The binder, a nanobody, covers a mostly helical surface of bacterial adenosylcobinamide kinase, where hydrophobic side chains lie among serines and charged residues.

Target sequence: MGKICLITGGARSGKSDYAQGLAEKIKGRRVFIATCPILDDELKKRIDKHKESRRGRGWTTIEETVDIEGALLKAKDSSVIVVDCLTLWVNNILYHATKDGVELNEERVFALCSGVVSGARSAKGLVIFVTNEIGMGIVPENRLARRYRDLLGRCNQTIASMADEVILMVSGVPVRIKPCSQGGVP

Starting nanobody: EVQLVESGGGLVQPGGSLRLSCAASGVTGYVPYGGWFRQAPGKGREFVATHNDVLFLGRTNYADSVKGRFTISRDNAGNSVYLQMNSLRAEDTAVYYCLFIIPYPTGGYQATDYWGQGTQVTVSS

A model of the two together, with the target as the first chain:
Amino acid sequence: MGKICLITGGARSGKSDYAQGLAEKIKGRRVFIATCPILDDELKKRIDKHKESRRGRGWTTIEETVDIEGALLKAKDSSVIVVDCLTLWVNNILYHATKDGVELNEERVFALCSGVVSGARSAKGLVIFVTNEIGMGIVPENRLARRYRDLLGRCNQTIASMADEVILMVSGVPVRIKPCSQGGVP
Amino acid sequence: EVQLVESGGGLVQPGGSLRLSCAASGVTGYVPYGGWFRQAPGKGREFVATHNDVLFLGRTNYADSVKGRFTISRDNAGNSVYLQMNSLRAEDTAVYYCLFIIPYPTGGYQATDYWGQGTQVTVSS
């Protein structure tokens, strides 16, 4: 069954590069699940450049903004999968729920994250999730931004609780916080 | 303490049907996710079907090998998950495990996955 690594940290870049670097140490087929939606032609060009760069390094890219569970099931035979990122994923599902007139609460985010973990467990290899610790920052001015912050925080808690490894990026330096040295904390 | 009990396995001829059940006991709180995995002799455990009660509308996923033949469902209380298996084939022979993702009793949305002990399904003539 697949092992789960969660890489989190502040808004500074380096989490994605670190995740890809870890995955590139693993021999075999590599899949990158990209959650960034294509909103305009300029963004599309940047996304395409990143996809081509990854292809040159032996990656296959799956673009999926909402159904991460389904994307993981498609990639289940890969040696390693990187999901980049849960931050955008939660924003995407909040956007769709709002458009459909459906309330997205923490219980429903827990349900969605549960599906994502199950999808990761069906993989034969390592699954690496990238996310942010945005709850450690300034509290946003408006209610929607505060709600998004809280929902992402719950997503991160759910994924981390079931992850085999959690790595915090501090100013570009990785710190393993799960499992902890000397046997971990309950 | 949480316990999962699978039932409904057995020996069946090709083309036959079975219905698997998995009941969770000792569960407090909301349990949105239930699913089935299987393990054939000499192979790894593989995904079969999942039911996730997202937004209270229900959502299902199936492995391609079982799509159209298997149906996952849950009871209204959400503590049982079922797998209706129709048009069974020899390659469906495996130990079937249920999975629930259950919140930890001590709070929050921290959770762990709970697996049943498995039930044998054998499809042979």
């Amino acid at each position: 069954m697949g092992k789960i690594c969660l890489i989190t940290g502040g808004a500074r870049s380096g989490k994605s590069d670190y995740a890809q670097g870890l995955a590139e140490k693993i021999k075999g087929r590599r899949v990158f699940i990209a959650t960034c939606p294509i909103l305009d032609d300029e963004l599309k060009k940047r996304i395409d450049k990143h996809k081509e760069s990854r292809r040159g390094r032996g990656w296959t890219t799956i673009e999926e903004t909402v159904d991460i569970e389904g994307a993981l099931l498609k990639a289940k035979d890969s040696s390693v999968i990187v999901v980049d990122c849960l931050t955008l994923w939660v924003n995407n599902i909040l956007y769709h729920a709002t458009k459909d007139g459906v309330e997205l609460n923490e219980e429903r985010v827990f349900a969605l994250c549960s599906g994502v973990v199950s999808g990761a467990r069906s993989a034969k290899g390592l699954v690496i999730f990238v996310t942010n610790e945005i709850g450690m920052g300034i509290v946003p001015e408006n209610r929607l931004a505060r709600r998004y912050r809280d929902l992402l925080g719950r997503c991160n808690q759910t994924i981390a609780s079931m992850a085999d490894e959690v790595i915090l990026m501090v100013s570009g330096v990785p710190v393993r916080i799960k499992p902890c040295s000397q046997g971990g904390v309950p | 303490e949480v316990q999962l009990v699978e039932s409904g396995g057995g020996l069946v001829q090709p083309g036959g049907s079975l219905r698997l059940s998995c009941a969770a006991s000792g569960v407090t709180g909301y349990v949105p996710y239930g699913g089935w995995f299987r393990q054939a002799p000499g192979k790894g455990r593989e995904f079969v079907a999942t039911h996730n009660d997202v937004l209270f509308l229900g959502r299902t996923n199936y492995a391609d090998s079982v799509k159209g033949r298997f149906t996952i469902s849950r009871d209204n209380a959400g503590n049982s998950v079922y797998l209706q298996m129709n048009s069974l084939r020899a390659e469906d022979t495996a130990v079937y495990y249920c999975l629930f993702i259950i919140p930890y009793p001590t709070g929050g949305y921290q959770a762990t996955d709970y697996w049943g002990q498995g039930t044998q399904v054998t499809v042979s003539s």

Numbering runs sequentially along each chain, not by an antibody scheme. Every structure and change in binding here is computed, not measured. Each mutant is built on, and compared with, the best design so far, called the working design.

## Mutant 1: V54N

Val54 in the binder's CDR2 rests against target Ala111 and Leu112. Is the V54N mutant predicted to bind more strongly?

Yes, stronger binding is predicted, and V54N joins the working design. Asn54 keeps only the Leu112 contact. Binder Phe47 reaches target Ser122, while binder Asn52 stops packing against target Ala111 and binder Arg59 loses its salt bridge to target Asp67. These shifts do not readily explain the gain.

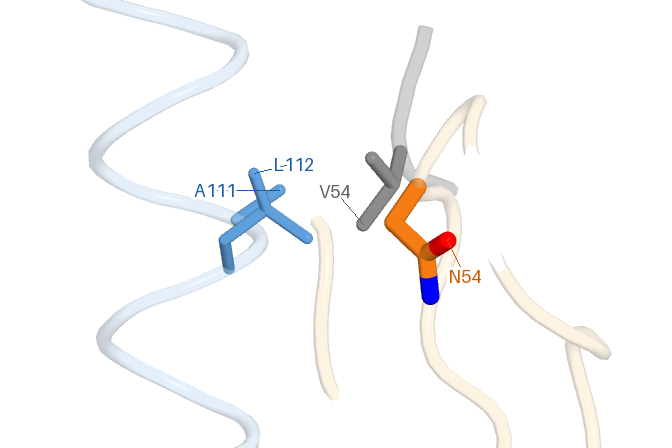
V54N, with the old side chain gray, the new one orange, and target Ala111 and Leu112 blue. These views use one predicted model apiece and draw its polar contacts as dashes; only those that persist from model to model count as bonds in the text.

## Mutant 2: D113E

Asp113 in CDR3 forms a salt bridge with target Arg121. What is the expected binding outcome of D113E?

Improved binding is expected, so the mutation stays. Glu113 retains the bridge and also packs against target Val117, Arg121 and Met162, although binder Tyr109 leaves target Glu107. The extra methylene probably adds packing without sacrificing the charge pair.

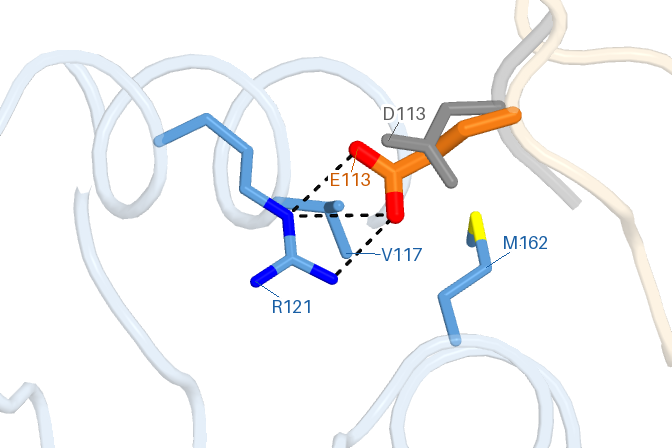
D113E beside target Val117, Arg121 and Met162.

## Mutant 3: A111L

The binder's own Ala111, in CDR3, nestles against target Phe110 and Met162, its backbone hydrogen-bonded to Ser161. After A111L, does the binder bind more or less avidly?

Far less avidly, by prediction, so alanine remains. No reliable binding pose emerges, which suggests that leucine is too large for this space.

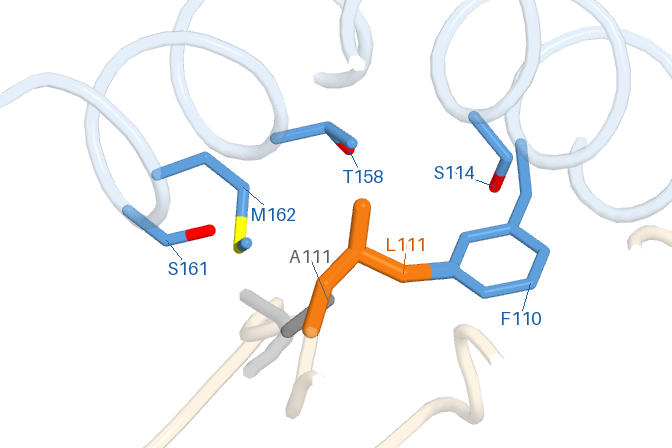
A111L near target Phe110, Ser161 and Met162.

## Mutant 4: I101L and E113L

In CDR3, Ile101 contacts target Ser114, Val117 and Met162, while Glu113 shares the last two and pairs with Arg121. Should we expect I101L with E113L to boost binding?

No, expect a steep decline, and neither is kept. The complex cannot be modelled with confidence. Removing the charge or reshaping the neighboring hydrophobic side chain could each be responsible.

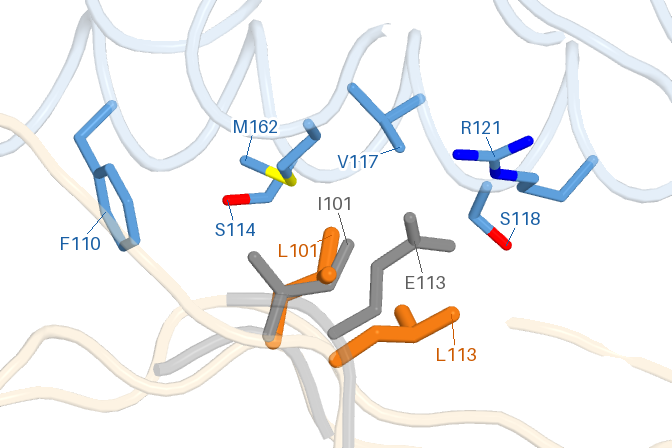
I101L and E113L with target Ser114, Val117, Arg121 and Met162.

## Mutant 5: N54K and L99I

Binder Asn54 lies against target Leu112, and Leu99 in CDR3 grazes target Ser118. Is the mutant carrying N54K and L99I predicted to bind more strongly?

No, predicted binding is much weaker, and both are dropped. Lys54 only brushes target Ala111, and Ile99 makes no lasting target contact. Losing the Leu112 packing may matter, but the mutations' effects cannot be separated.

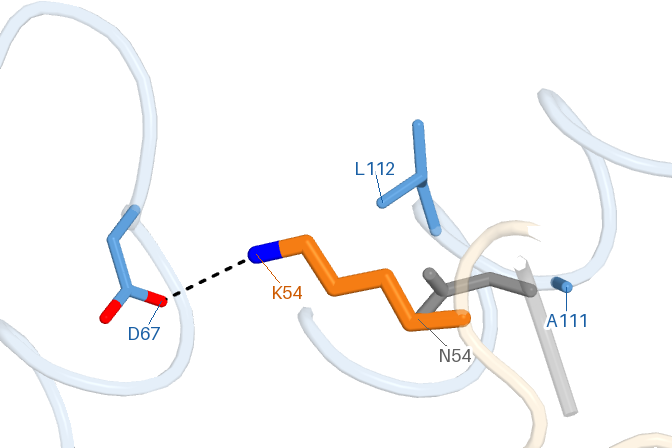
N54K near target Asp67, Ala111 and Leu112.

## Mutant 6: I101W

Binder Ile101 sits among target Ser114, Val117 and Met162. What is the expected binding outcome of I101W?

Greatly diminished binding is expected, so isoleucine stays. There is no trustworthy pose to inspect, but the broad indole ring probably overfills the site.

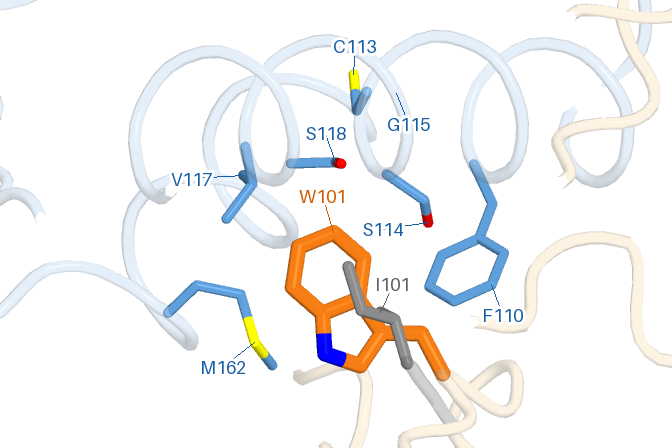
I101W among target Phe110, Ser114, Val117 and Met162.

## Mutant 7: Y109L

Tyr109 in CDR3 leans on target Arg154 and hydrogen-bonds through its backbone to Thr158. After Y109L, is binding more or less avid?

Less avid, the prediction suggests, and tyrosine is retained. Leu109 merely skims target Arg154 and Gln157, and the hydrogen bonding is gone. The ring may help hold this stretch of backbone in place.

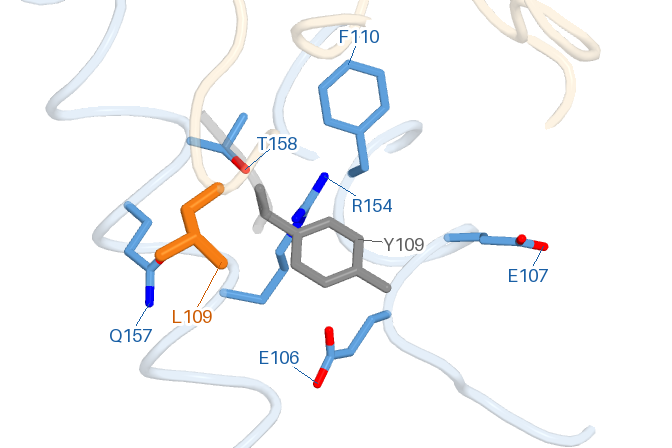
Y109L beside target Arg154, Gln157 and Thr158.

## Mutant 8: N54E and L55Y

In CDR2, Asn54 meets target Leu112 and Leu55 meets target Arg108. Should we expect N54E with L55Y to boost binding?

No, expect a large decline; the working design stands. Tyr55 packs against target Glu107 and Arg108, with a backbone hydrogen bond to the latter, but Glu54 scarcely reaches target Ala111 and Leu112. As with lysine, a charged residue at binder position 54 may fit poorly, though it is not tested alone.

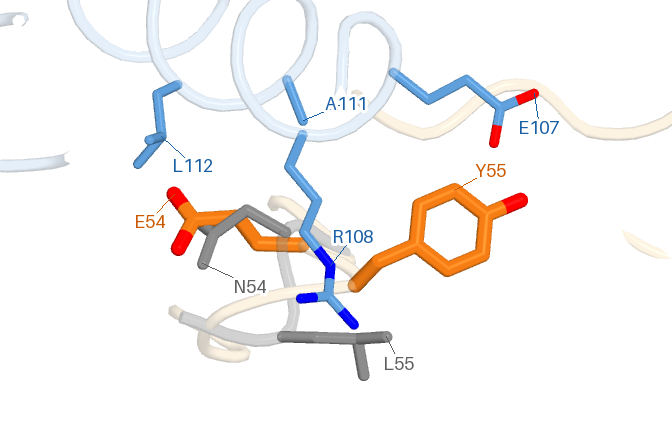
N54E and L55Y with target Glu107, Arg108, Ala111 and Leu112.

## Mutant 9: L57I

Leu57 in CDR2 lightly touches target Val66, Asp67 and Leu112. Is the L57I mutant predicted to bind more strongly?

No, it is predicted to bind more weakly and is set aside. Ile57 has no stable target contact. Binder Leu55 gains target Leu112, but binder Thr50 loses its hydrogen bond to target Glu69, and binder Phe56 leaves target Ile93. The cost may come from a shift of the surrounding loop.

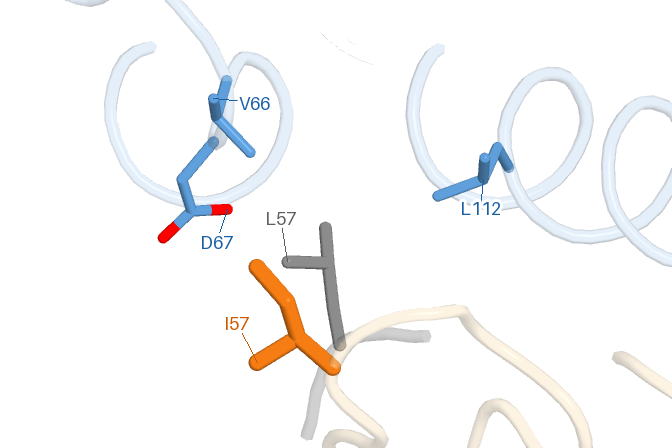
L57I near target Val66, Asp67 and Leu112.

## Mutant 10: P32R and L57F

Pro32 in CDR1 rests on target Phe110 and Ala111, while binder Leu57 grazes target Val66, Asp67 and Leu112. What is the expected binding outcome of P32R with L57F?

Sharply diminished binding is expected, and neither carries forward. Arg32 keeps target Ala111 and forms a salt bridge with Glu107, but gives up Phe110. Phe57 packs against target Asp67, and binder Phe37 loses target Ser122. A charge pair may be a poor trade for hydrophobic packing, though either mutation could be at fault.

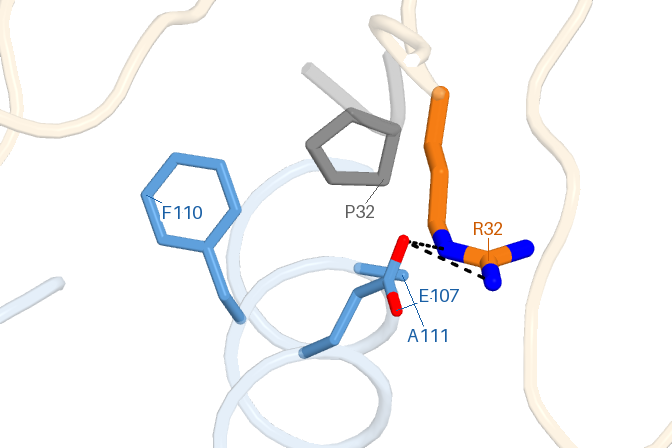
P32R beside target Glu107, Phe110 and Ala111.

## Mutant 11: G108N

Gly108 in CDR3 has no persistent contact with the target. After G108N, does the binder bind more or less avidly?

Apparently neither; predicted binding is about the same, and glycine stays. Asn108 only just reaches target Gln157, probably too lightly to matter.

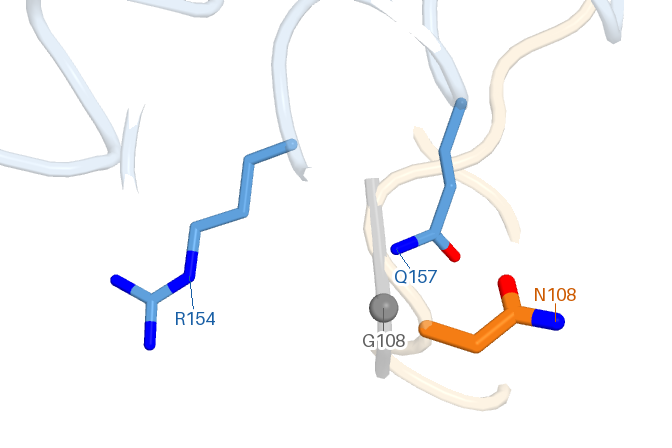
G108N near target Arg154 and Gln157.

## Mutant 12: Y33F and P103L

Tyr33 in CDR1 covers target Ser114, Gly115 and Ser118, hydrogen-bonding to the last. Pro103 in CDR3 contacts target Phe110. Should we expect Y33F with P103L to boost binding?

No, expect a decline, so both are discarded. Each position keeps its packing partners, but the Ser118 hydrogen bond disappears. Binder Tyr30 and Ile101 gain target Phe110, while binder Phe56 and Gln110 lose target Ile93 and Ser161, respectively, and binder Tyr109 loses a hydrogen bond to target Thr158. The missing hydroxyl, a looser CDR3 without proline, or both could explain the result.

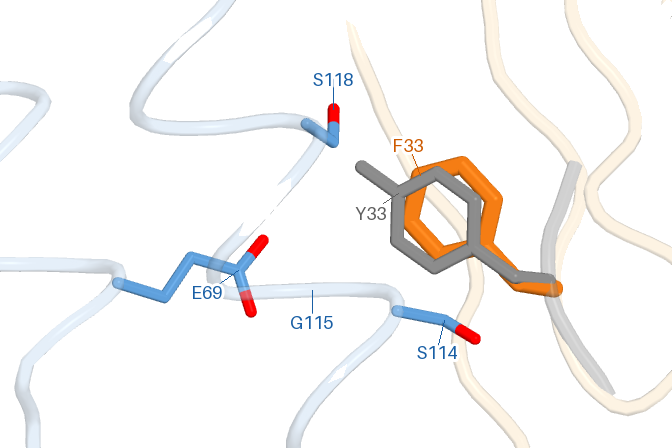
Y33F with target Ser114, Gly115 and Ser118.

## Mutant 13: L57F and I101Y

Binder Leu57 brushes target Val66, Asp67 and Leu112, and binder Ile101 fits against target Ser114, Val117 and Met162. Is the mutant carrying L57F and I101Y predicted to bind more strongly?

No, modelled binding is weaker, and the working design is unchanged. Both rings pack against those same partners, and Tyr101 adds target Ser118, hydrogen-bonding to its backbone. However, binder Thr50 loses its bond to target Glu69. Accommodating larger side chains may cost more than their contacts return.

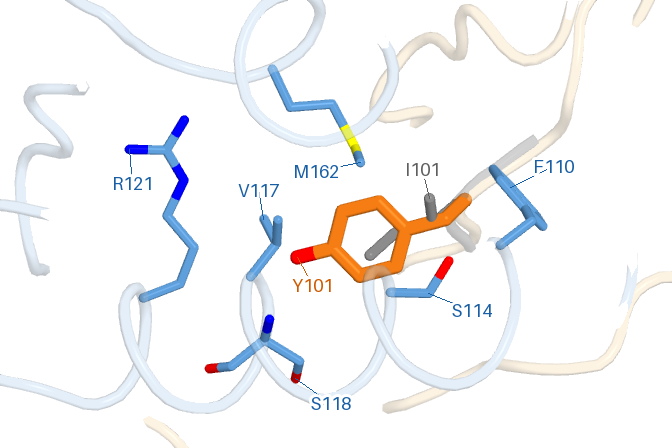
I101Y among target Ser114, Val117, Ser118 and Met162.

## Mutant 14: N54D and A111L

Binder Asn54 contacts target Leu112, and binder Ala111 engages target Phe110, Ser161 and Met162. What is the expected binding outcome of N54D with A111L?

Much weaker binding is expected, and the pair is rejected. No dependable pose is found. A111L does this by itself, so we learn little about Asp54.

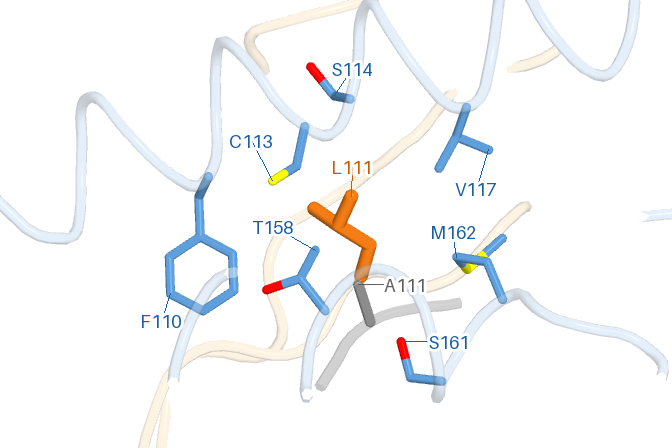
A111L beside target Phe110, Val117, Ser161 and Met162.

## Mutant 15: L55Y and L57V

Binder Leu55 lies against target Arg108, while binder Leu57 skims target Val66, Asp67 and Leu112. After L55Y and L57V, is binding more or less avid?

More avid, by prediction, and both enter the working design. Tyr55 hydrogen-bonds to target Asp100 and packs against Val102, while Val57 settles onto target Val66 and Asp67. A new polar anchor and a smaller neighbor may seat CDR2 better, though neither can be credited alone. Tyr55 has different partners in mutant 8, so its placement seems to depend on nearby residues.

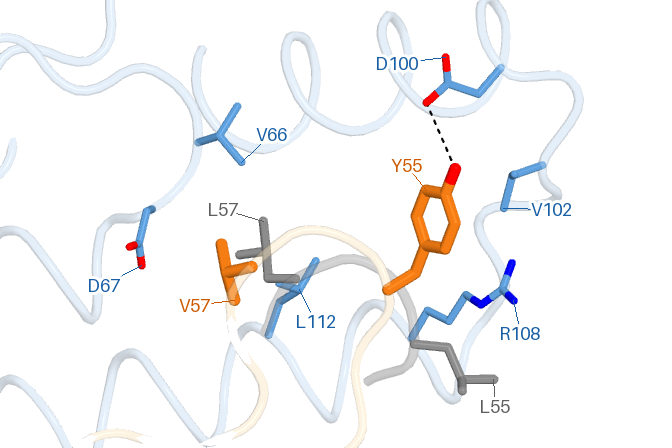
L55Y and L57V with target Val66, Asp67, Asp100 and Val102.

## Mutant 16: V57R and A111L

Binder Val57 contacts target Val66 and Asp67, and binder Ala111 still meets target Phe110, Ser161 and Met162. Should we expect V57R with A111L to boost binding?

No, expect a severe decline; neither is adopted. The pose is again uncertain. A111L probably suffices to explain this, leaving the effect of Arg57 unknown.

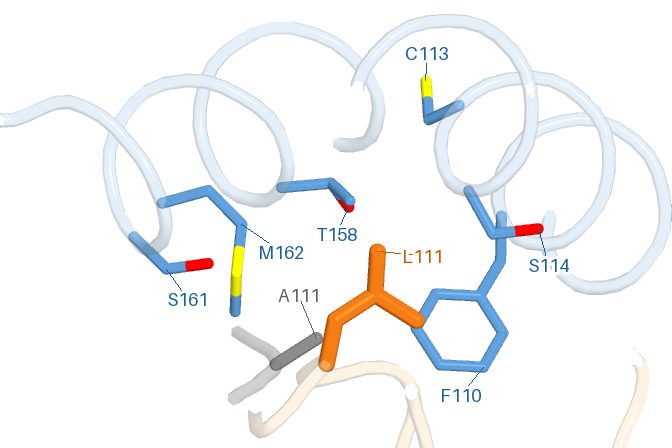
A111L near target Phe110, Thr158, Ser161 and Met162.

## What this target wants

The best design carries V54N, L55Y, L57V and D113E. It is predicted to bind far better than the starting nanobody, with a confidently modelled interface.

Final sequence: EVQLVESGGGLVQPGGSLRLSCAASGVTGYVPYGGWFRQAPGKGREFVATHNDNYFVGRTNYADSVKGRFTISRDNAGNSVYLQMNSLRAEDTAVYYCLFIIPYPTGGYQATEYWGQGTQVTVSS

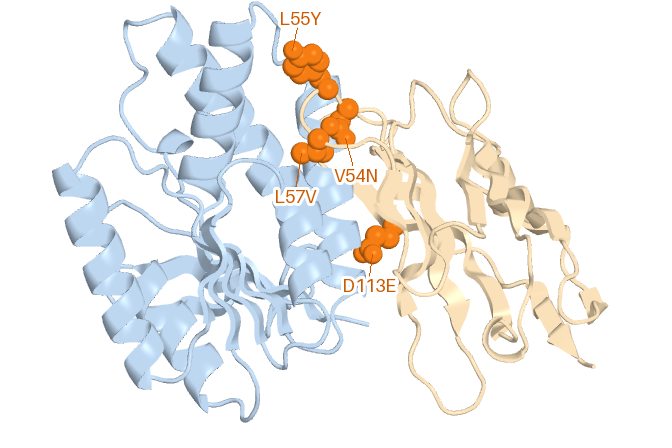
The final complex, with the target pale blue, the binder pale orange and side chains that differ from the start as orange spheres.

The predictions favor a close-fitting CDR3, with Ile101 and a small Ala111 on the hydrophobic patch formed by target Phe110, Val117 and Met162. On either side, they favor a glutamate at binder position 113 paired with target Arg121, and the aromatic Tyr109 against target Arg154. In CDR1, they support keeping Pro32 on target Phe110 and Tyr33 bonded to target Ser118, although each is changed only in a double mutant.

In CDR2, the favored combination is a neutral Asn54 beside target Leu112, Tyr55 bonded to target Asp100 and a compact Val57, with binder Thr50 still bonded to target Glu69 and binder Phe56 on target Ile93.

The clearest things to avoid are leucine at binder position 111 and tryptophan at 101, where added bulk seems not to fit. Double mutants also caution, less conclusively, against adding charge at binder position 54 or removing it at 113. New contacts do not ensure better predicted binding when established ones are lost to make them.